# Mutations in a minibinder against an HPt domain-containing protein

The target was an HPt domain-containing protein from *Algoriphagus yeomjeoni*.

Target sequence: MDTKLTNHKKSQTIVHEILNEPVGKVYFFKIVFNFMKRVTNVLFTFNTLFHPIMYQSISEQSIYQFFGEDEPEMIKEMIEIILETNIKDLTELDKFHKLNDFPTIKKRCHKAKPSMSYIGAQKTRKLLEEMENNPNDFQVLNIDLQTQLSAIEKELNKFLETLN

Starting binder sequence: DDEAERAIEILMEALRRRRRRGLLRSPSSRRVLRKIHSIIQQFGITPEELDRIPARNPEAGRVYRRAARRL

Co-folded model of the target and the binder:
Amino acid sequence: MDTKLTNHKKSQTIVHEILNEPVGKVYFFKIVFNFMKRVTNVLFTFNTLFHPIMYQSISEQSIYQFFGEDEPEMIKEMIEIILETNIKDLTELDKFHKLNDFPTIKKRCHKAKPSMSYIGAQKTRKLLEEMENNPNDFQVLNIDLQTQLSAIEKELNKFLETLN
Amino acid sequence: DDEAERAIEILMEALRRRRRRGLLRSPSSRRVLRKIHSIIQQFGITPEELDRIPARNPEAGRVYRRAARRL
Repeated sequence: MDTKLTNHKKSQTIVHEILNEPVGKVYFFKIVFNFMKRVTNVLFTFNTLFHPIMYQSISEQSIYQFFGEDEPEMIKEMIEIILETNIKDLTELDKFHKLNDFPTIKKRCHKAKPSMSYIGAQKTRKLLEEMENNPNDFQVLNIDLQTQLSAIEKELNKFLETLN
Repeated sequence: DDEAERAIEILMEALRRRRRRGLLRSPSSRRVLRKIHSIIQQFGITPEELDRIPARNPEAGRVYRRAARRL
């Protein structure tokens, strides 16, 4: 019985002495910092291994709900078509703006909205609707659009890798 | 309904690409055809509306009609 209590008091005394000396405080913080860095790295590695791929711009749920979970080859082809048509068409809008070809800009934005719904890109769908309705705001809105399209393309390519 | 029509347009292009690879008679191509027909039925796409969908891709429309006759 006394052994358990004695060890507890001795342990508290040792920690107290270390923390009260200037050199001891430096070593204690260095040891604690290195330990926390190791634990953080282990938790990050563990979390990465057990977390599913997280998408910020697209939705797996939307893709599977629309195309079907048992149709990976169909999903792959549909996503490739969306990338090669709607996404590609939207990357070129600035050249049409320089030509004052607002009807082409409007048409491309309008046609891409359903495809954004299929892949769950609701933020981009809303932006396309705003661009379709506000041609005078093109320069500001297109900067945002190109950023969102880059993220969508990266996420769709990551998703395609999971289908094999 | 723009969403239904775009989906059918994409699926018709998928069939055209499968034809180029000699895969139009495959079981997966039959599933694409059934998906198109499911969307037509669910959204009440008329034959007139269906004929307009491949306007920018008439070859995809022809591939679809050929494949649909076999079902």

All structures and effects described here come from computational prediction, not measurement.

## Step 1: E to R at position 9

Mutating E to R at position 9 of the binder greatly weakened predicted binding. E9, on the first helix, had formed a salt bridge with target K111. The variant could not be placed reliably on the target, possibly because arginine turned that attraction into repulsion. The starting design remained the current lead.

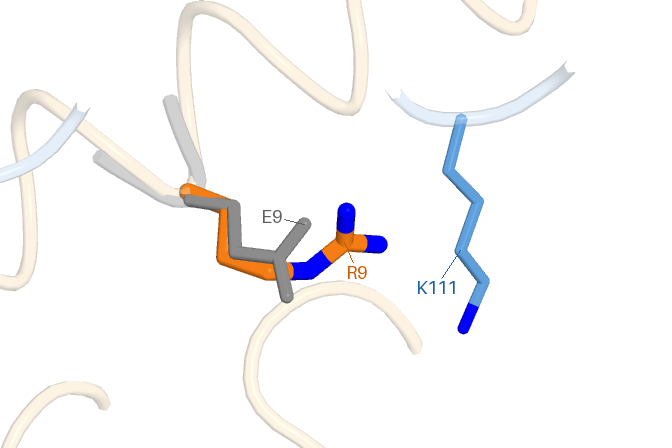
E to R at position 9 beside target K111, with the old side chain in gray, the new one in orange and target residues in blue. Here and below, any dashes link polar atoms that lie close in one sampled model; the text goes by what most predictions agree on, which may be fewer bonds.

## Step 2: E to L at position 3 and D to E at position 51

This variant was expected to bind more strongly than the current lead, and replaced it. On the first helix, L3 gave up the glutamate's hydrogen bond to target S117 and salt bridge with R125. It retained contact with P114 and a backbone hydrogen bond to Y118, and now also packed against Y118. Binder R6 gained a hydrogen bond to target S115.

Position 51, on the third helix, made no lasting contact in either form. Leucine's fit against the proline and tyrosine rings was a plausible explanation, but neither mutation was tested alone.

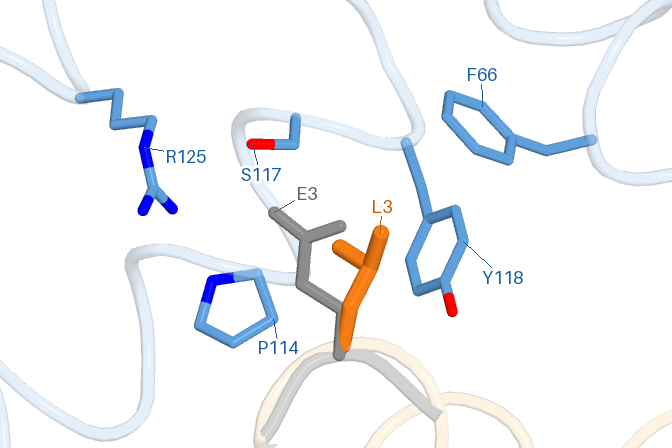
E to L at position 3, with target F66, P114, S117, Y118 and R125.

## Step 3: L to F at position 11 and E to D at position 13

These mutations rendered the binder far less potent in the prediction and were dropped. On the first helix, L11 had rested against target M74 and M78, and E13 against I81. No dependable complex emerged. A rigid ring may have crowded the methionines, or the shorter aspartate may have covered I81 poorly.

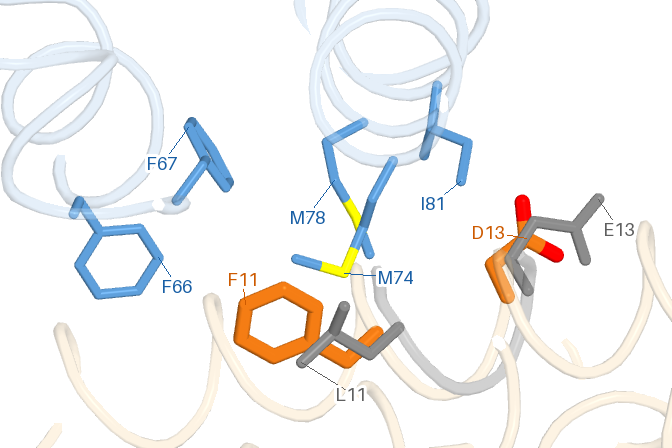
L to F at position 11 and E to D at position 13, with target F66, F67, M74, M78 and I81.

## Step 4: A to I at position 14

A to I at position 14 greatly strengthened predicted binding, and the variant became the current lead. Alanine, on the first helix, had only grazed target E77 and I81. Isoleucine packed against E77, although binder L11 lost contact with target M78. The branched side chain probably filled space that alanine had left open, since even a glutamate offers nonpolar carbons to pack against.

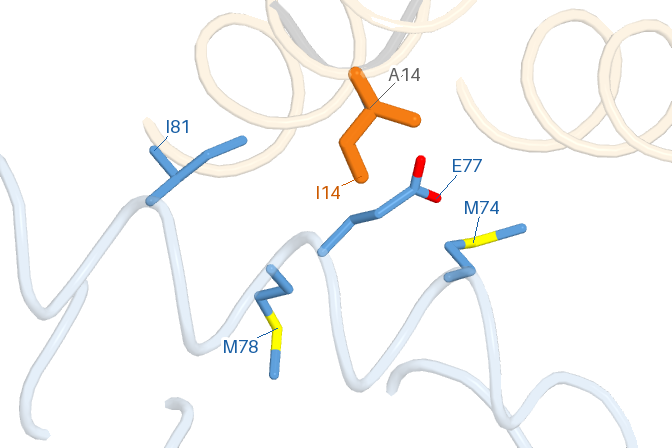
A to I at position 14, with the old binder superimposed on the new pose, near target M74, E77, M78 and I81.

## Step 5: R to Y at position 17

The variant with R to Y at position 17 was expected to bind far more weakly and was discarded. R17 had laid its long chain against target I81 and formed a salt bridge with E84. Tyrosine maintained neither contact, and the binder shifted, bringing its I14 against target M78. Arginine's combination of reach and positive charge appeared to suit this site.

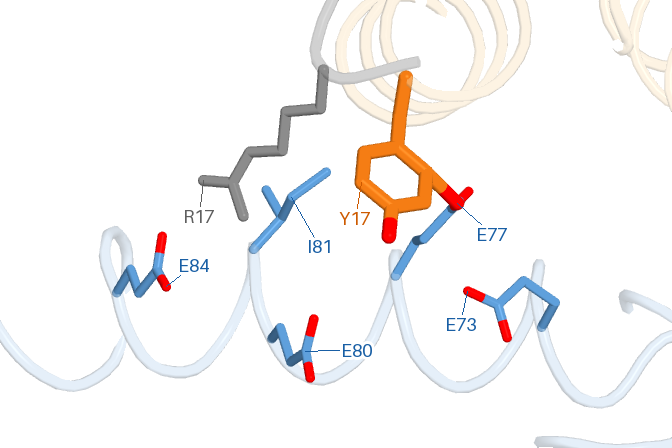
R to Y at position 17, with target E73, E77, E80, I81 and E84.

## Step 6: I to F at position 14 and S to T at position 28

Together, these mutations made the binder much less potent in the model, so the current lead stood. I14 had packed against target E77, while S28, on the second helix, had scarcely reached E73. The variant's position on the target was uncertain. Phenylalanine may have been too bulky, although an effect of threonine could not be excluded.

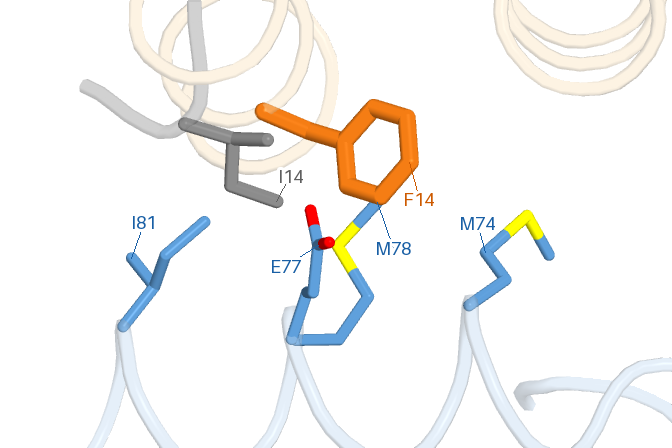
I to F at position 14, with target M74, E77, M78 and I81.

## Step 7: L to Y at position 3 and R to F at position 17

This pair sharply reduced predicted binding and was not retained. Y3 kept both interactions with target Y118 but exchanged P114 for F66 and S117, while binder I10 gained contact with Y118. F17 still packed against target I81 but could not form the salt bridge with E84. That loss echoed step 5 and may explain the decline, though Y3 could also have contributed.

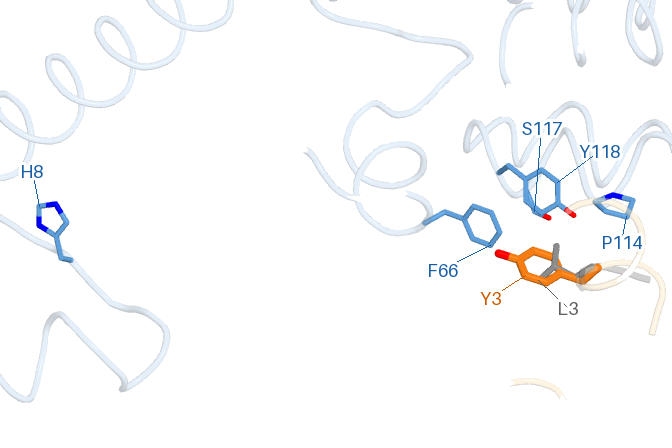
L to Y at position 3, with target H8, F66, P114, S117 and Y118.

## Step 8: R to G at position 6

The variant with R to G at position 6 was expected to bind about as well as the current lead, which was kept. R6 had hydrogen bonded to target T85, N86 and S115 and packed against P114 and Y118. Glycine merely brushed Y118, which binder I10 now contacted. The contacts did not readily explain why so large a deletion cost so little.

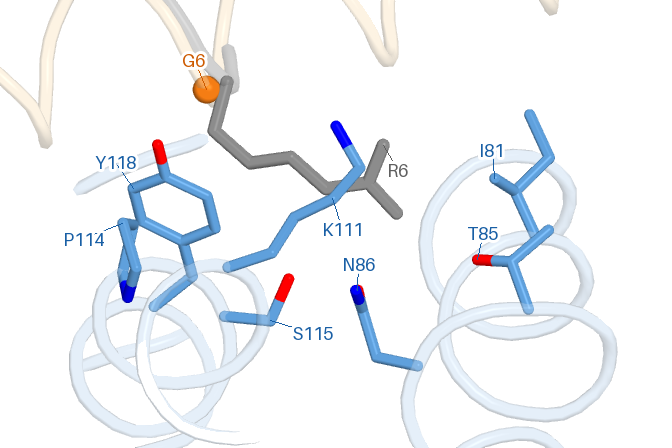
R to G at position 6, with target I81, T85, N86, K111, P114, S115 and Y118.

## Step 9: R to Y at position 18

R to Y at position 18 lowered the binder's predicted potency and was rejected. Near the end of the first helix, a salt bridge with target E77 gave way to simple packing. The binder moved, and its R31 stopped packing against target E71 and gained a salt bridge with E73. A neutral ring was apparently a poorer partner for E77 than a positive charge.

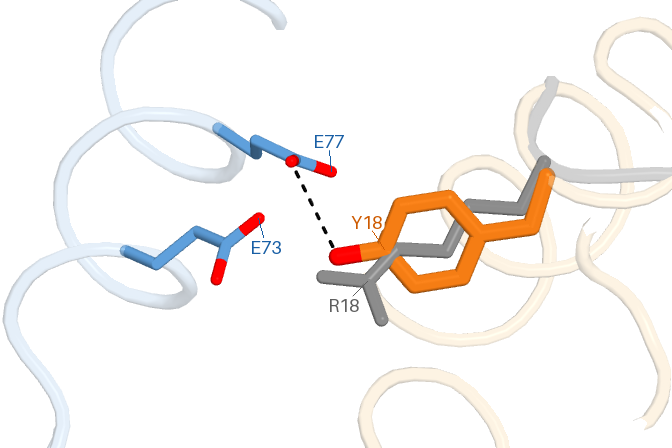
R to Y at position 18, with the old binder superimposed on the new pose, near target E73 and E77.

## Step 10: D to E at position 2 and Q to R at position 41

These mutations left predicted binding essentially unchanged and were not carried forward. E2 preserved the aspartate's hydrogen bond to target H110, suggesting that either acid could reach it. Position 41, on the second helix, had no persistent target contact before or after.

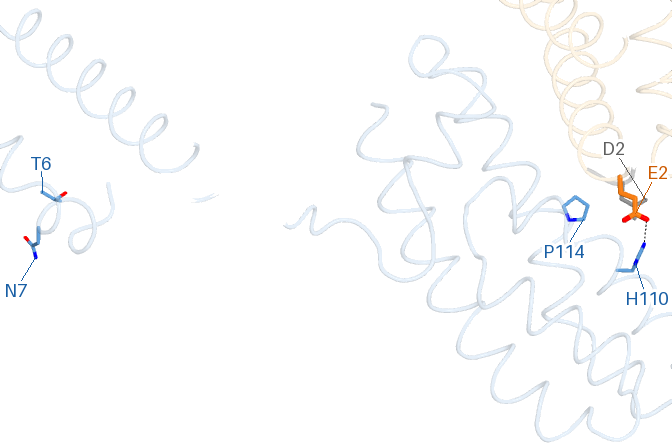
D to E at position 2, with target T6, N7, H110 and P114.

## Step 11: L to I at position 3

The variant with L to I at position 3 was expected to bind on a par with the current lead, so leucine stayed. Isoleucine kept the packing against target P114 and Y118 and the backbone hydrogen bond to Y118. It also reached F66, and binder I10 gained contact with Y118. The patch seemed to accept either aliphatic shape.

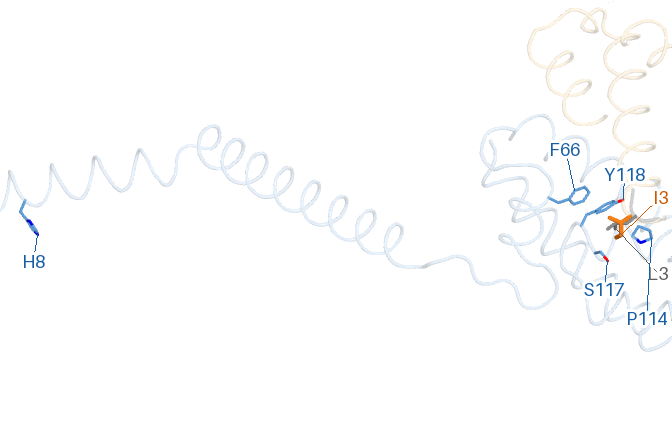
L to I at position 3, with target H8, F66, P114, S117 and Y118.

## Step 12: D to N at position 1

D to N at position 1 made the binder neither more nor less potent in the model and was set aside. Neither residue at this terminal loop position engaged the target consistently, which probably explained why removing the charge mattered little.

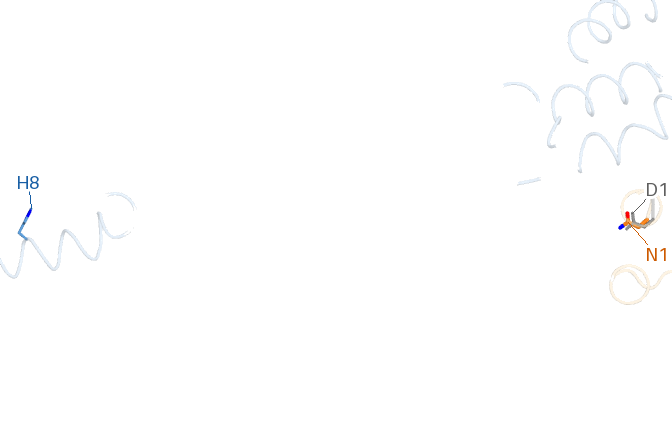
D to N at position 1, near target H8.

## Step 13: Q to R at position 41 and R to L at position 70

This combination had little effect on predicted binding, and the current lead was retained. Neither position 41 nor position 70, on the fourth helix, held a stable target contact in either form. Elsewhere, binder I10 gained contact with target Y118, and binder R56 came close to the like-charged target K107.

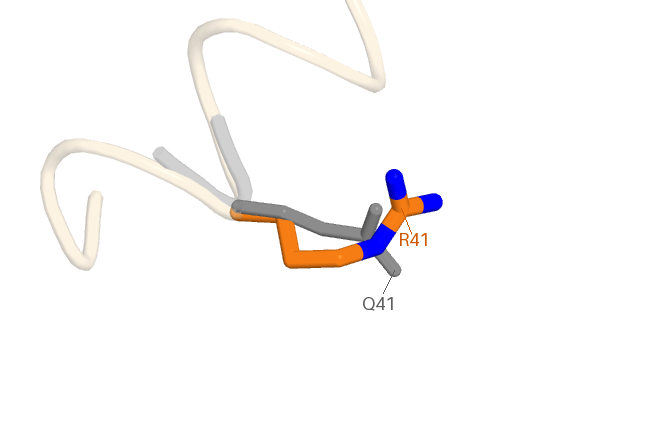
Q to R at position 41, with no target residue close enough to be drawn.

## Step 14: R to I at position 17 and R to E at position 31

This variant was expected to bind far more weakly and was abandoned. R17 had engaged target I81 and E84, while R31, on the second helix, had packed against E71 and formed a salt bridge with it. No reliable binding arrangement was found. Isoleucine could not pair with E84, and glutamate would probably repel E71, so either mutation might have been responsible.

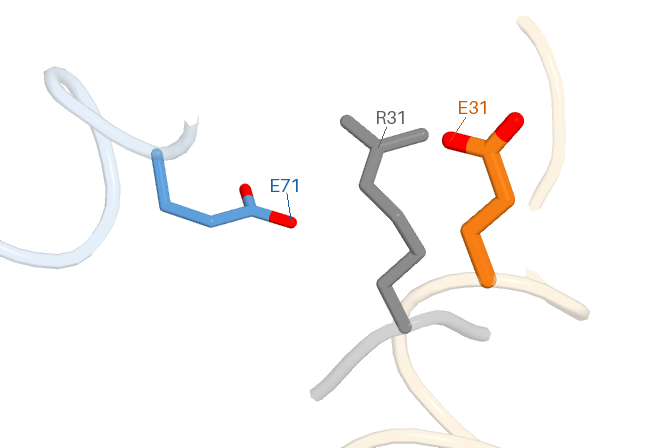
R to E at position 31, with the variant superimposed on the earlier design's pose, near target E71.

## Step 15: I to M at position 14 and I to A at position 40

These mutations rendered the binder much less potent in the prediction and were not kept. M14 reached target M74 and M78 as well as E77, but binder R31 no longer packed against target E71. Position 40 had no sustained target contact in either form. The contacts alone did not explain the decline; methionine's flexibility or poorer support of the second helix by alanine may have contributed.

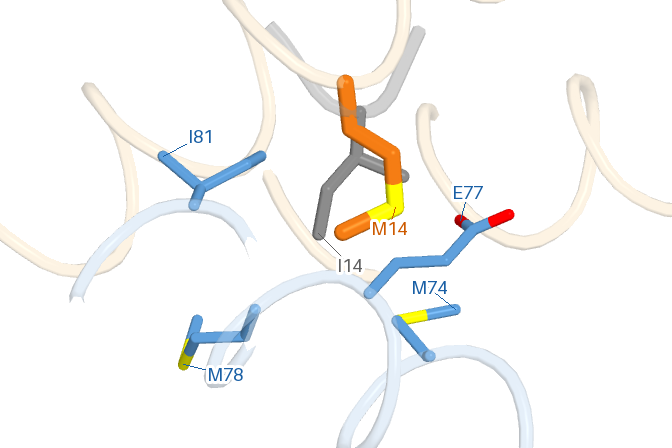
I to M at position 14, with target M74, E77, M78 and I81.

## Step 16: E to K at position 9

E to K at position 9 greatly weakened predicted binding, leaving the current lead in place. The salt bridge with target K111 became a close approach of two positive charges, and a new salt bridge between binder R56 and target D89 did not compensate. Together with step 1, this suggested that K111 disfavored a positive partner.

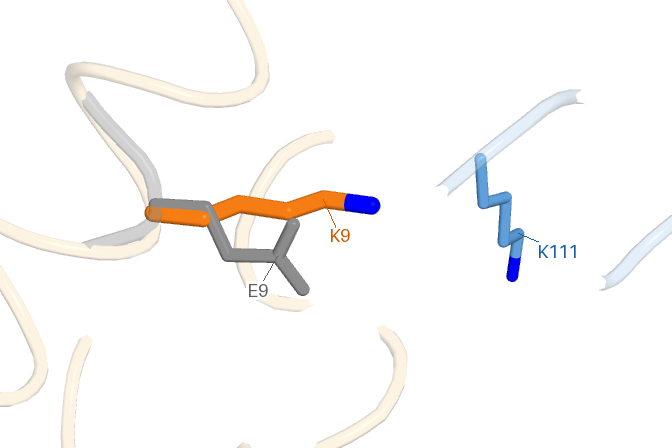
E to K at position 9, beside target K111.

## The final design and the target's preferences

The best design was that of step 4, combining E to L at position 3, A to I at position 14 and D to E at position 51. It was predicted to bind far more strongly than the starting design, with a confidently modelled interface.

Final binder sequence: DDLAERAIEILMEILRRRRRRGLLRSPSSRRVLRKIHSIIQQFGITPEELERIPARNPEAGRVYRRAARRL

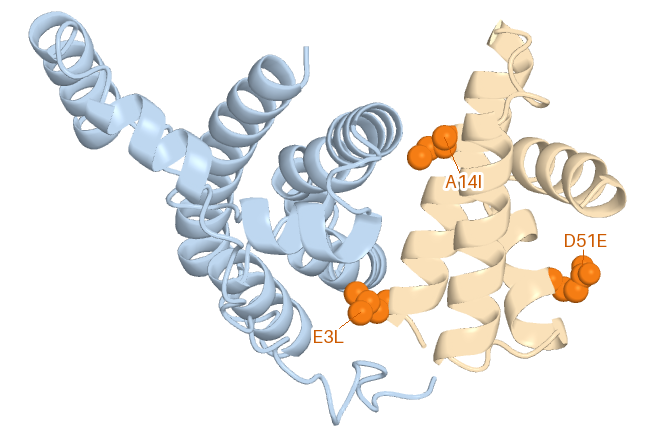
The whole final complex, with the target in pale blue, the binder in pale orange and side chains that differ from the start as orange spheres.

The predictions favored an interface carried mainly by the binder's first helix, with aliphatic residues along its contact face. Isoleucine at position 14, against target E77, gave the clearest gain, and leucine or isoleucine at position 3 suited target P114 and Y118. Binder I10 covered target M78, I81 and I82, and binder L11 lay against F67 and M74, although neither was tested alone.

Around this core, the predictions favored complementary charges: glutamate at position 9 for target K111, arginine at position 17 for E84 and I81, and arginine at position 18 for E77. Binder R21 and R31 also paired with target E77 and E71, respectively, but their individual contributions were unresolved. The mutations tried at positions 1, 2, 6, 41 and 70 made little difference.

The computed results argued against a positive charge at position 9 and against losing the arginine at 17 or 18. Every variant that introduced an aromatic residue into the first helix also fared worse, as did the one with methionine at 14, though several carried a second mutation. Additional contacts did not by themselves ensure stronger predicted binding.